# Substitutions in a minibinder against a Pseudogymnoascus protein

The target is a transcription factor domain-containing protein from an unclassified Pseudogymnoascus, possibly just one domain of it.

Target sequence: MLDSRISSLIGSSKSSMWSTKDYLLGVQAMIIYQIIRLFDGDIRQRANAEAQFGILETWTSQLHSTSHTYYNESDTESPYQRWIFIESARRTVTMSFMVQAIYLILKDGFCTSVPQMTMLPVSVNGALWAASEDSWWETTFGLGGELITYQDFLMQWNGGQALYTGTYESILLGACKHNVRRPPLMLL

Starting binder sequence: MEEAIIKLLKFLFDIYKKIKGNSPVARQVRSYIYAAIDWLKEQAKENGENSEEEIKELDEIKEEL

Computed backbone of the complex, before any changes:
Amino acid sequence: MLDSRISSLIGSSKSSMWSTKDYLLGVQAMIIYQIIRLFDGDIRQRANAEAQFGILETWTSQLHSTSHTYYNESDTESPYQRWIFIESARRTVTMSFMVQAIYLILKDGFCTSVPQMTMLPVSVNGALWAASEDSWWETTFGLGGELITYQDFLMQWNGGQALYTGTYESILLGACKHNVRRPPLMLL
Amino acid sequence: MEEAIIKLLKFLFDIYKKIKGNSPVARQVRSYIYAAIDWLKEQAKENGENSEEEIKELDEIKEEL
């Protein structure tokens, strides 16, 4: 049943104009599908998943490129709601790269898109994601949190900075195995 | 490996919960996520190890969606 639902979603992407929010949700659904097939599927399921990385890459590119125009599409959203959406998009784009990178590194020993992934933005204060709306306002004064690159996040963490580490941050850090004297590029 | 997969999927479900929506695409994705949760519950039952905790966690997530 998962296959038919994904096929219907893919058909929807071709037959209608998808908003940035539609791409966000579509990428999430496709990431879930890829995780299931690549890491818990048989040989046939893995081969099918490999053939569909192109669709995920296309949707991820659309989500990434259109996320900044989202501000113009929703004039009634609060700054907090807008930040939540934008942060959701950032996390989803990074996870999309990460699923492919982890798979290819396990399979082939390398992934050529890792340099691009490490330049993606990460929130300096990851606690903002879990914060209440009131706490978010008190912390950011409506401006949202600071961003650094994933590469800089890893460098700050390895340098002993006291950074917030929730579930997402632990995934970002866990993708960087063998952390003794690690190169600046993320490796598994 | 199964624990790492569940952690990633819970992370994705958390993002979905914050976004949601009622567009035609949002409804398709909601239906897909329910089916994915049900599939994960069936896989947990087949493995047997710590399956009761995993099934409870998945049921809680599904109820929140």

All structures and effects on binding described here are computed predictions, not laboratory measurements.

## Round 1: L12R

The complex with L12R is predicted to be looser than with the starting design, which remains the current lead. Binder L12, in helix 1, rests against target I31 and I32. Arginine keeps both, reaches target Q28 and hydrogen-bonds to target T92. The new bond probably cannot repay the cost of placing a charge among nonpolar side chains.

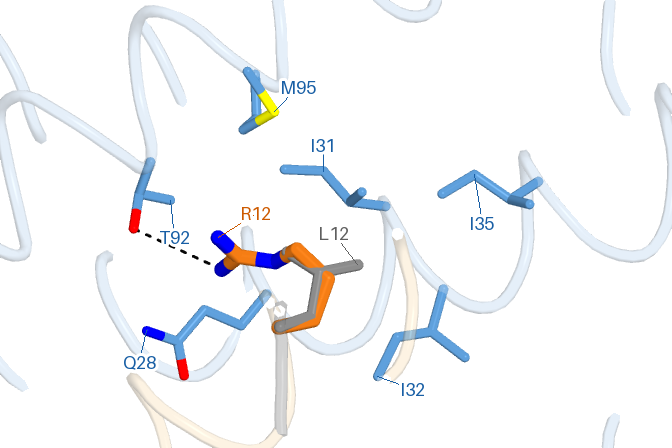
L12R near target I31, I32 and T92, with the old side chain gray, the new one orange and target residues blue. Dashes in these pictures mark polar contacts in a single prediction; some don't hold up in repeat predictions, and the text doesn't count them.

## Round 2: K20Y and Q28H

Once K20Y and Q28H are in the sequence, predicted affinity is far lower. In the current lead, the backbone of binder loop residue K20 hydrogen-bonds to target K21, while binder Q28, in helix 2, bonds to target S8 and S12. The variant cannot be placed reliably on the target. Histidine may fail to reach both serines, but either substitution could be responsible.

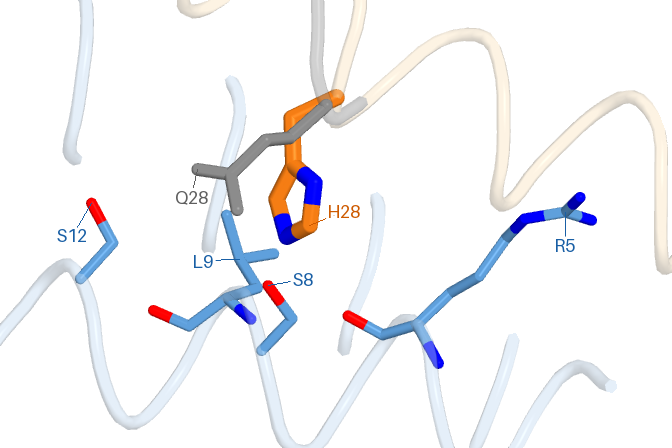
Q28H near target S8, L9 and S12, with the variant laid onto the earlier design's pose.

## Round 3: L12G and V29I

For this binder, L12G with V29I is predicted to hinder binding severely. Glycine gives up leucine's contacts with target I31 and I32, and neighboring binder F13 also leaves that I32. In helix 2, isoleucine keeps valine's contacts with target L25 and A29 but loses target L9. Glycine plausibly leaves a cavity and weakens the helix, although its effect is not isolated.

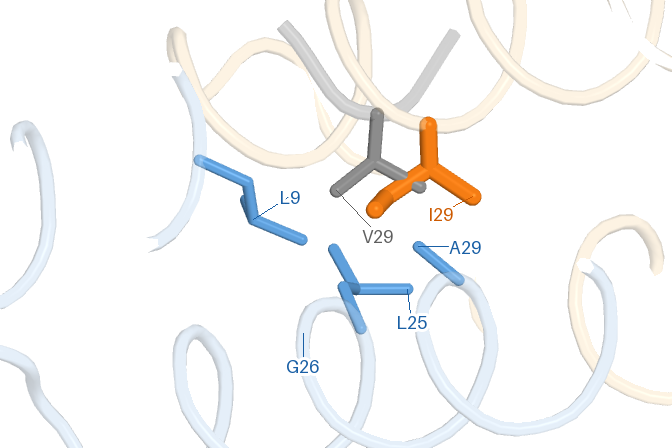
V29I near target L9, L25 and A29.

## Round 4: Y32W and Q43Y

Relative to the current lead, Y32W with Q43Y is predicted to bind worse. Both sit in helix 2. Tryptophan keeps tyrosine's neighbors, including target R5, I32 and Y33, but its hydrogen bond goes to the backbone of target L2 instead of Y33. Binder Y43 leans on target D40, which glutamine only grazed. The contacts do not clearly explain the loss.

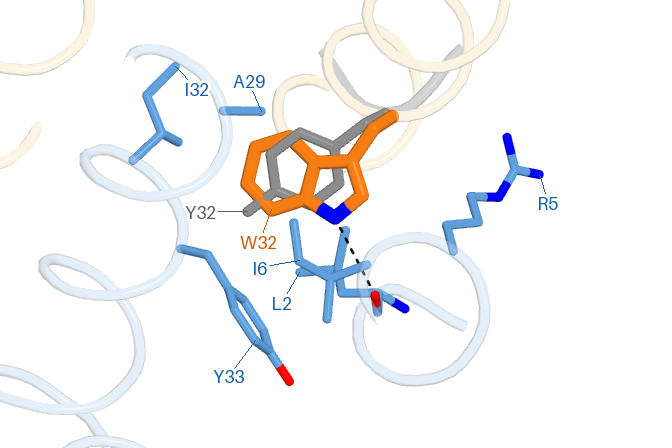
Y32W among target L2, R5, I32 and Y33.

## Round 5: D14E and A26E

Basically, D14E with A26E pushes predicted binding sharply downward. Binder D14, in helix 1, hydrogen-bonds to target W129, and the longer glutamate loses that bond despite having the same charge. Binder E26, in helix 2, presses against target L25, a poor chemical match for a carboxylate. Binder I19 also loses target K21, F85 and S88. Both substitutions may contribute.

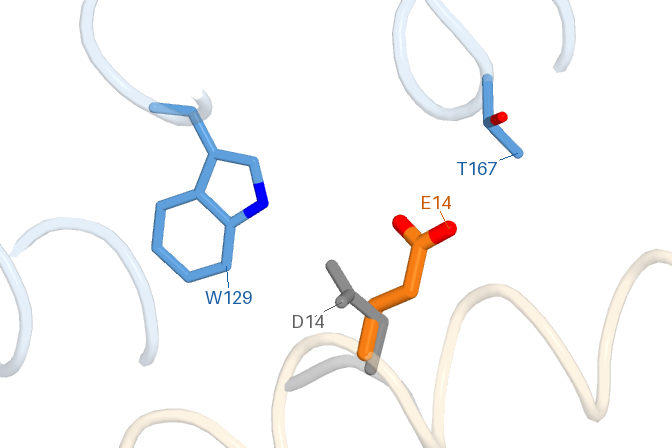
D14E near target W129 and T167.

## Round 6: D14S and K18E

The complex with D14S and K18E is predicted to be far looser than with the current lead. Both original helix 1 residues hydrogen-bond to target W129, K18 through that residue's backbone, and K18 also lies against target I84. No dependable binding arrangement emerges for the variant. Serine may be too short, and glutamate cannot donate a hydrogen bond as lysine does.

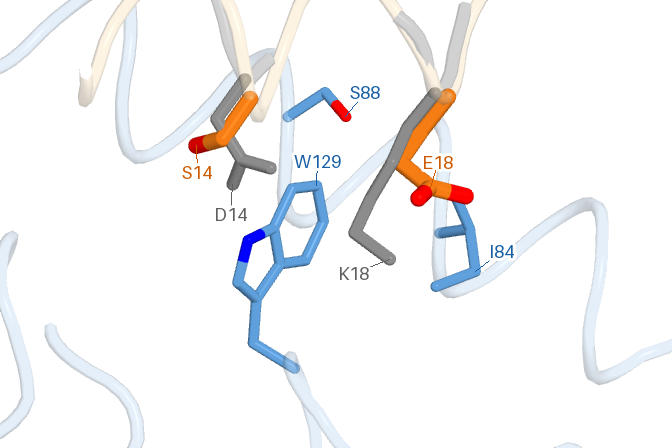
K18E and D14S near target I84, S88 and W129.

## Round 7: A4K

Once A4K is in the sequence, predicted affinity is higher, and this variant becomes the current lead. Neither alanine nor lysine holds a steady target contact from this helix 1 position, so the contacts do not explain the gain. Added positive charge might help an acidic binder, but that is conjecture.

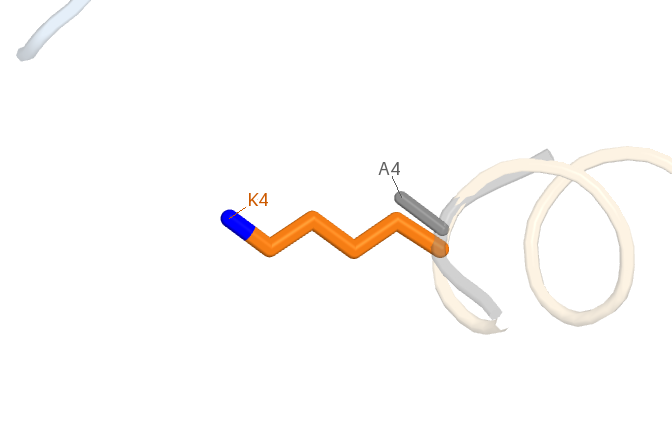
A4K, with no target residue close enough to be drawn.

## Round 8: K7H and A36R

For this binder, K7H with A36R is predicted to hinder binding greatly. Binder K7, in helix 1, hydrogen-bonds to target S170, while binder A36, in helix 2, just brushes target L2 and I32. The variant's position on the target is uncertain. Histidine may lack lysine's reach, or arginine may crowd a nonpolar spot.

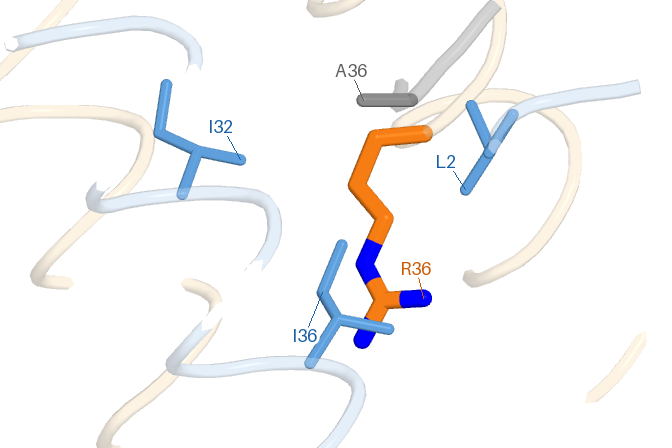
A36R near target L2, I32 and I36, with the variant laid onto the earlier design's pose.

## Round 9: K18E and A26L

Relative to the current lead, K18E with A26L is predicted to bind far worse. Binder K18 engages target I84 and W129, whereas binder A26 only skims target L25. The variant finds no convincing placement. Two pairs containing K18E have now fared badly, which casts suspicion on the charge reversal without isolating it.

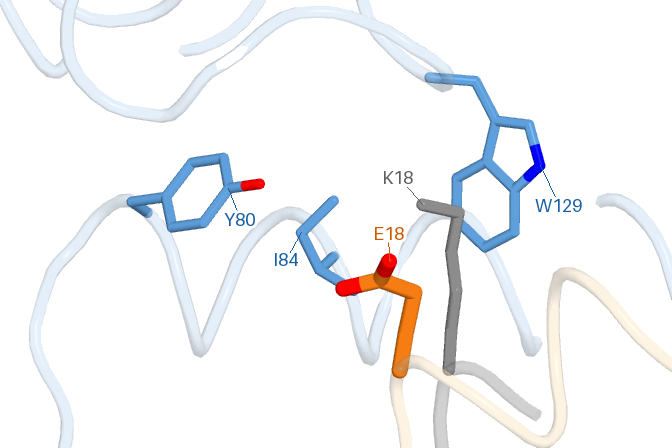
K18E near target Y80, I84 and W129.

## Round 10: A36E

Basically, A36E pushes predicted binding far downward. Alanine's light contact with target L2 and I32 gives way to a complex that cannot be modelled reliably. This time position 36 changes alone. Since the arginine variant also suffered, bulk or a buried charge seems a likelier problem than the sign of that charge.

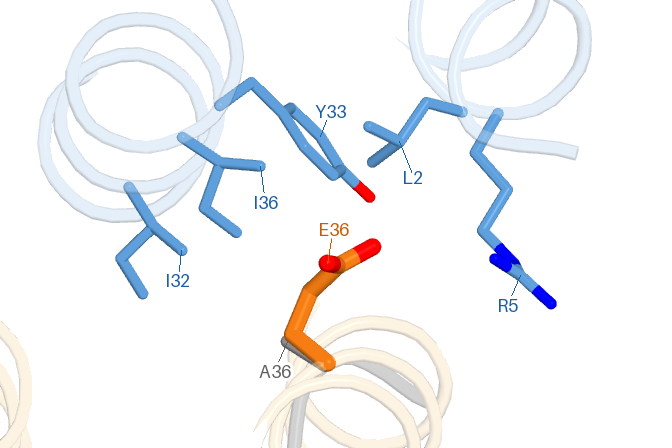
A36E near target L2, I32, Y33 and I36.

## Round 11: D14Y

The complex with D14Y is predicted to be much looser than with the current lead. Tyrosine loses aspartate's hydrogen bond to target W129 and finds no lasting partner. Farther away, binder S23 and Q28 lose their bonds to target D22 and S12, respectively. Alongside the glutamate and serine variants, this suggests that a short carboxylate here helps position the whole binder.

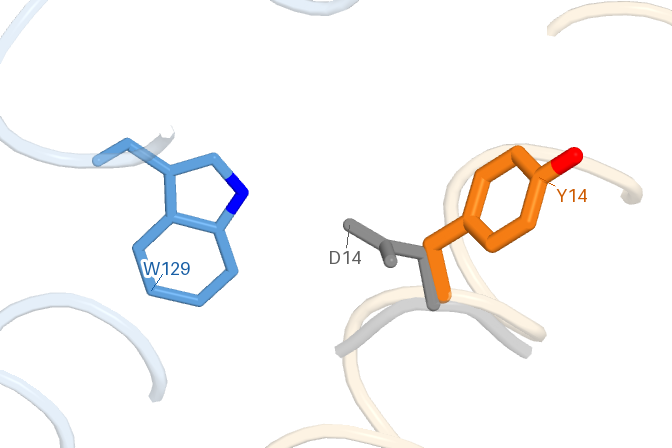
D14Y near target W129.

## Round 12: G21M

Once G21M is in the sequence, predicted affinity is lower. Binder G21, in the loop, hardly meets target K21. Methionine lies against target K21 and L25, but binder I19 loses its own contact with that lysine. The loop may need glycine's backbone freedom more than it needs extra contact.

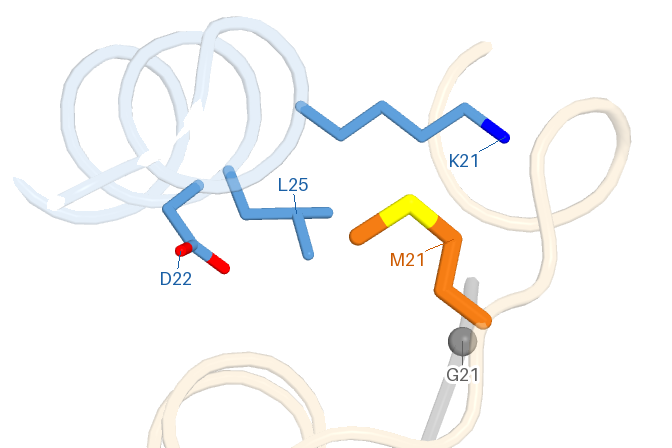
G21M near target K21, D22 and L25.

## Round 13: F11I and I19M

For this binder, F11I with I19M is predicted to help binding, and both enter the current lead. In helix 1, isoleucine keeps phenylalanine's contacts with target M95, T167, Y168 and I171 but drops target R91, while binder K7 gains target I171. In the loop, methionine keeps target L24 and F85, gains I84 and loses K21, L25 and S88. Both side chains remain hydrophobic, so a better fit in shape is plausible, though this round cannot divide the credit.

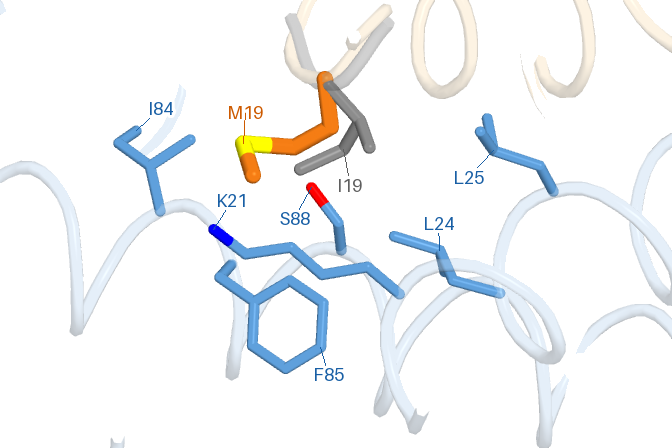
I19M among target L24, I84 and F85.

## Round 14: W39Y and N47K

Relative to the current lead, W39Y with N47K is predicted to bind better, and both helix 2 substitutions are carried forward. Tyrosine retains tryptophan's contacts with target L2 and I36. Lysine forms a salt bridge with target D40, where asparagine had no steady partner. Elsewhere, binder Y32 gains a hydrogen bond to target S8, and binder S31 loses one to target R5. The salt bridge is an appealing explanation, but it is not tested alone.

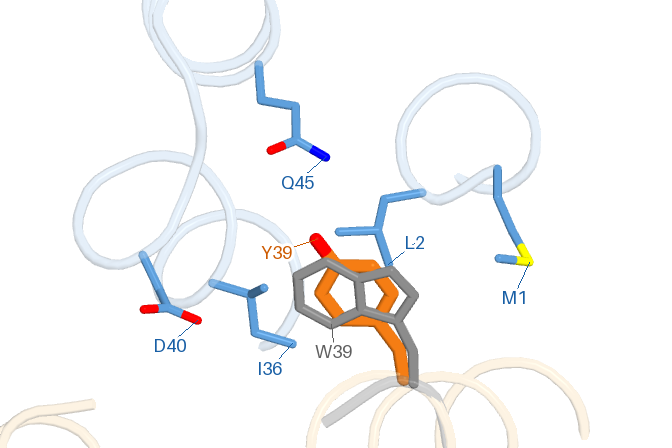
W39Y near target L2, I36 and D40.

## Round 15: Y32S and A36Y

Basically, Y32S with A36Y pushes predicted binding steeply downward. Serine stays beside target Y33 but gives up tyrosine's contacts with target R5, S8 and L9. Binder Y36 trades alanine's contact with target Y33 for I35, I36 and a hydrogen bond to D40. Meanwhile, binder L9, L12 and F13 all lose target I32. The bulky ring may pry helix 1 away, although removing Y32 could matter as much.

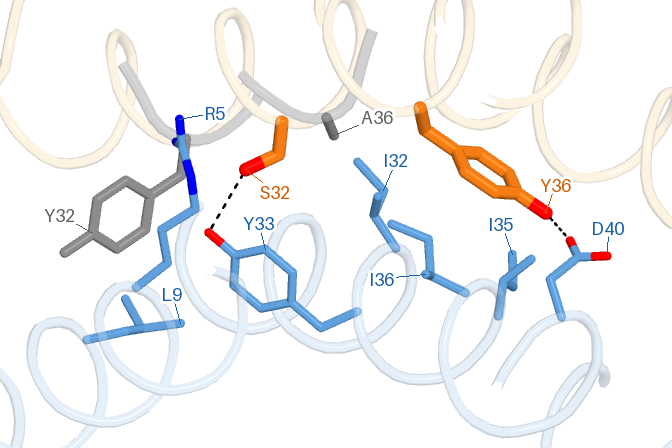
Y32S and A36Y near target R5, I32, Y33, I36 and D40.

## Round 16: I11F

The complex with I11F is predicted to be looser than with the current lead, so isoleucine stays. Phenylalanine keeps isoleucine's partners and regains target R91, but binder K7 loses target I171. This lone reversal shows that the predictions prefer isoleucine in this background, perhaps because it leaves room for K7. The separate effect of I19M remains unknown.

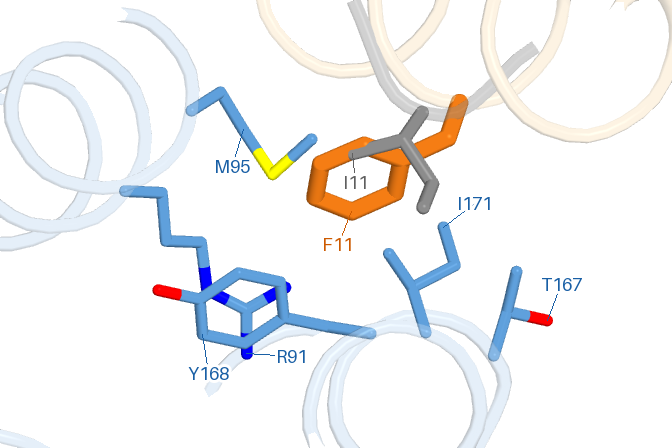
I11F among target R91, M95, Y168 and I171.

## The final design

The best design overall comes from round 14 and carries A4K, F11I, I19M, W39Y and N47K. It is predicted to bind far better than the starting design, with a confidently modelled interface. In this complex, binder K4 hydrogen-bonds to target H178, a contact not seen when the lysine was introduced.

Final binder sequence: MEEKIIKLLKILFDIYKKMKGNSPVARQVRSYIYAAIDYLKEQAKEKGENSEEEIKELDEIKEEL

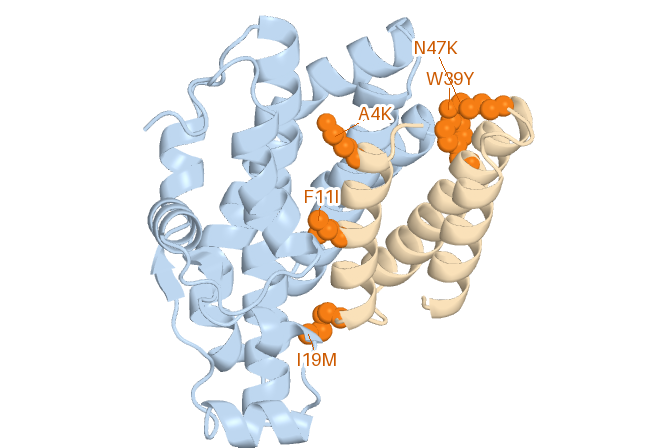
The whole final complex, with the target pale blue, the binder pale orange and side chains that differ from the start as orange spheres.

## What this target wants from a binder

The predictions favor a hydrophobic face on helix 1. Binder L8, L9, I11, L12 and F13 cover target I31, I32, I35, M95 and I171, with isoleucine preferred to phenylalanine at 11 and leucine to arginine at 12. In the binder's loop, nonpolar M19 meets target L24, I84 and F85, and glycine is preferred to methionine at 21. On helix 2, binder Y32 and Y39 lay aromatic rings against the target, while position 36 appears to need something as small as alanine.

Polar contacts complete the favored interface. Aspartate at binder position 14 bonds to target W129 and has the most direct support. Binder K18 also engages W129, K7 bonds to target S170, Q28 to target S8 and S12, and K47 pairs with target D40, though these positions were changed only in pairs. Lysine is also favored over alanine at binder position 4.

The predictions argue against charge at binder positions 12 and 36, replacing D14 and, less certainly, reversing the charge of K18. They also caution against adding bulk merely to touch more of the target, since several larger side chains gain contacts while predicted binding weakens.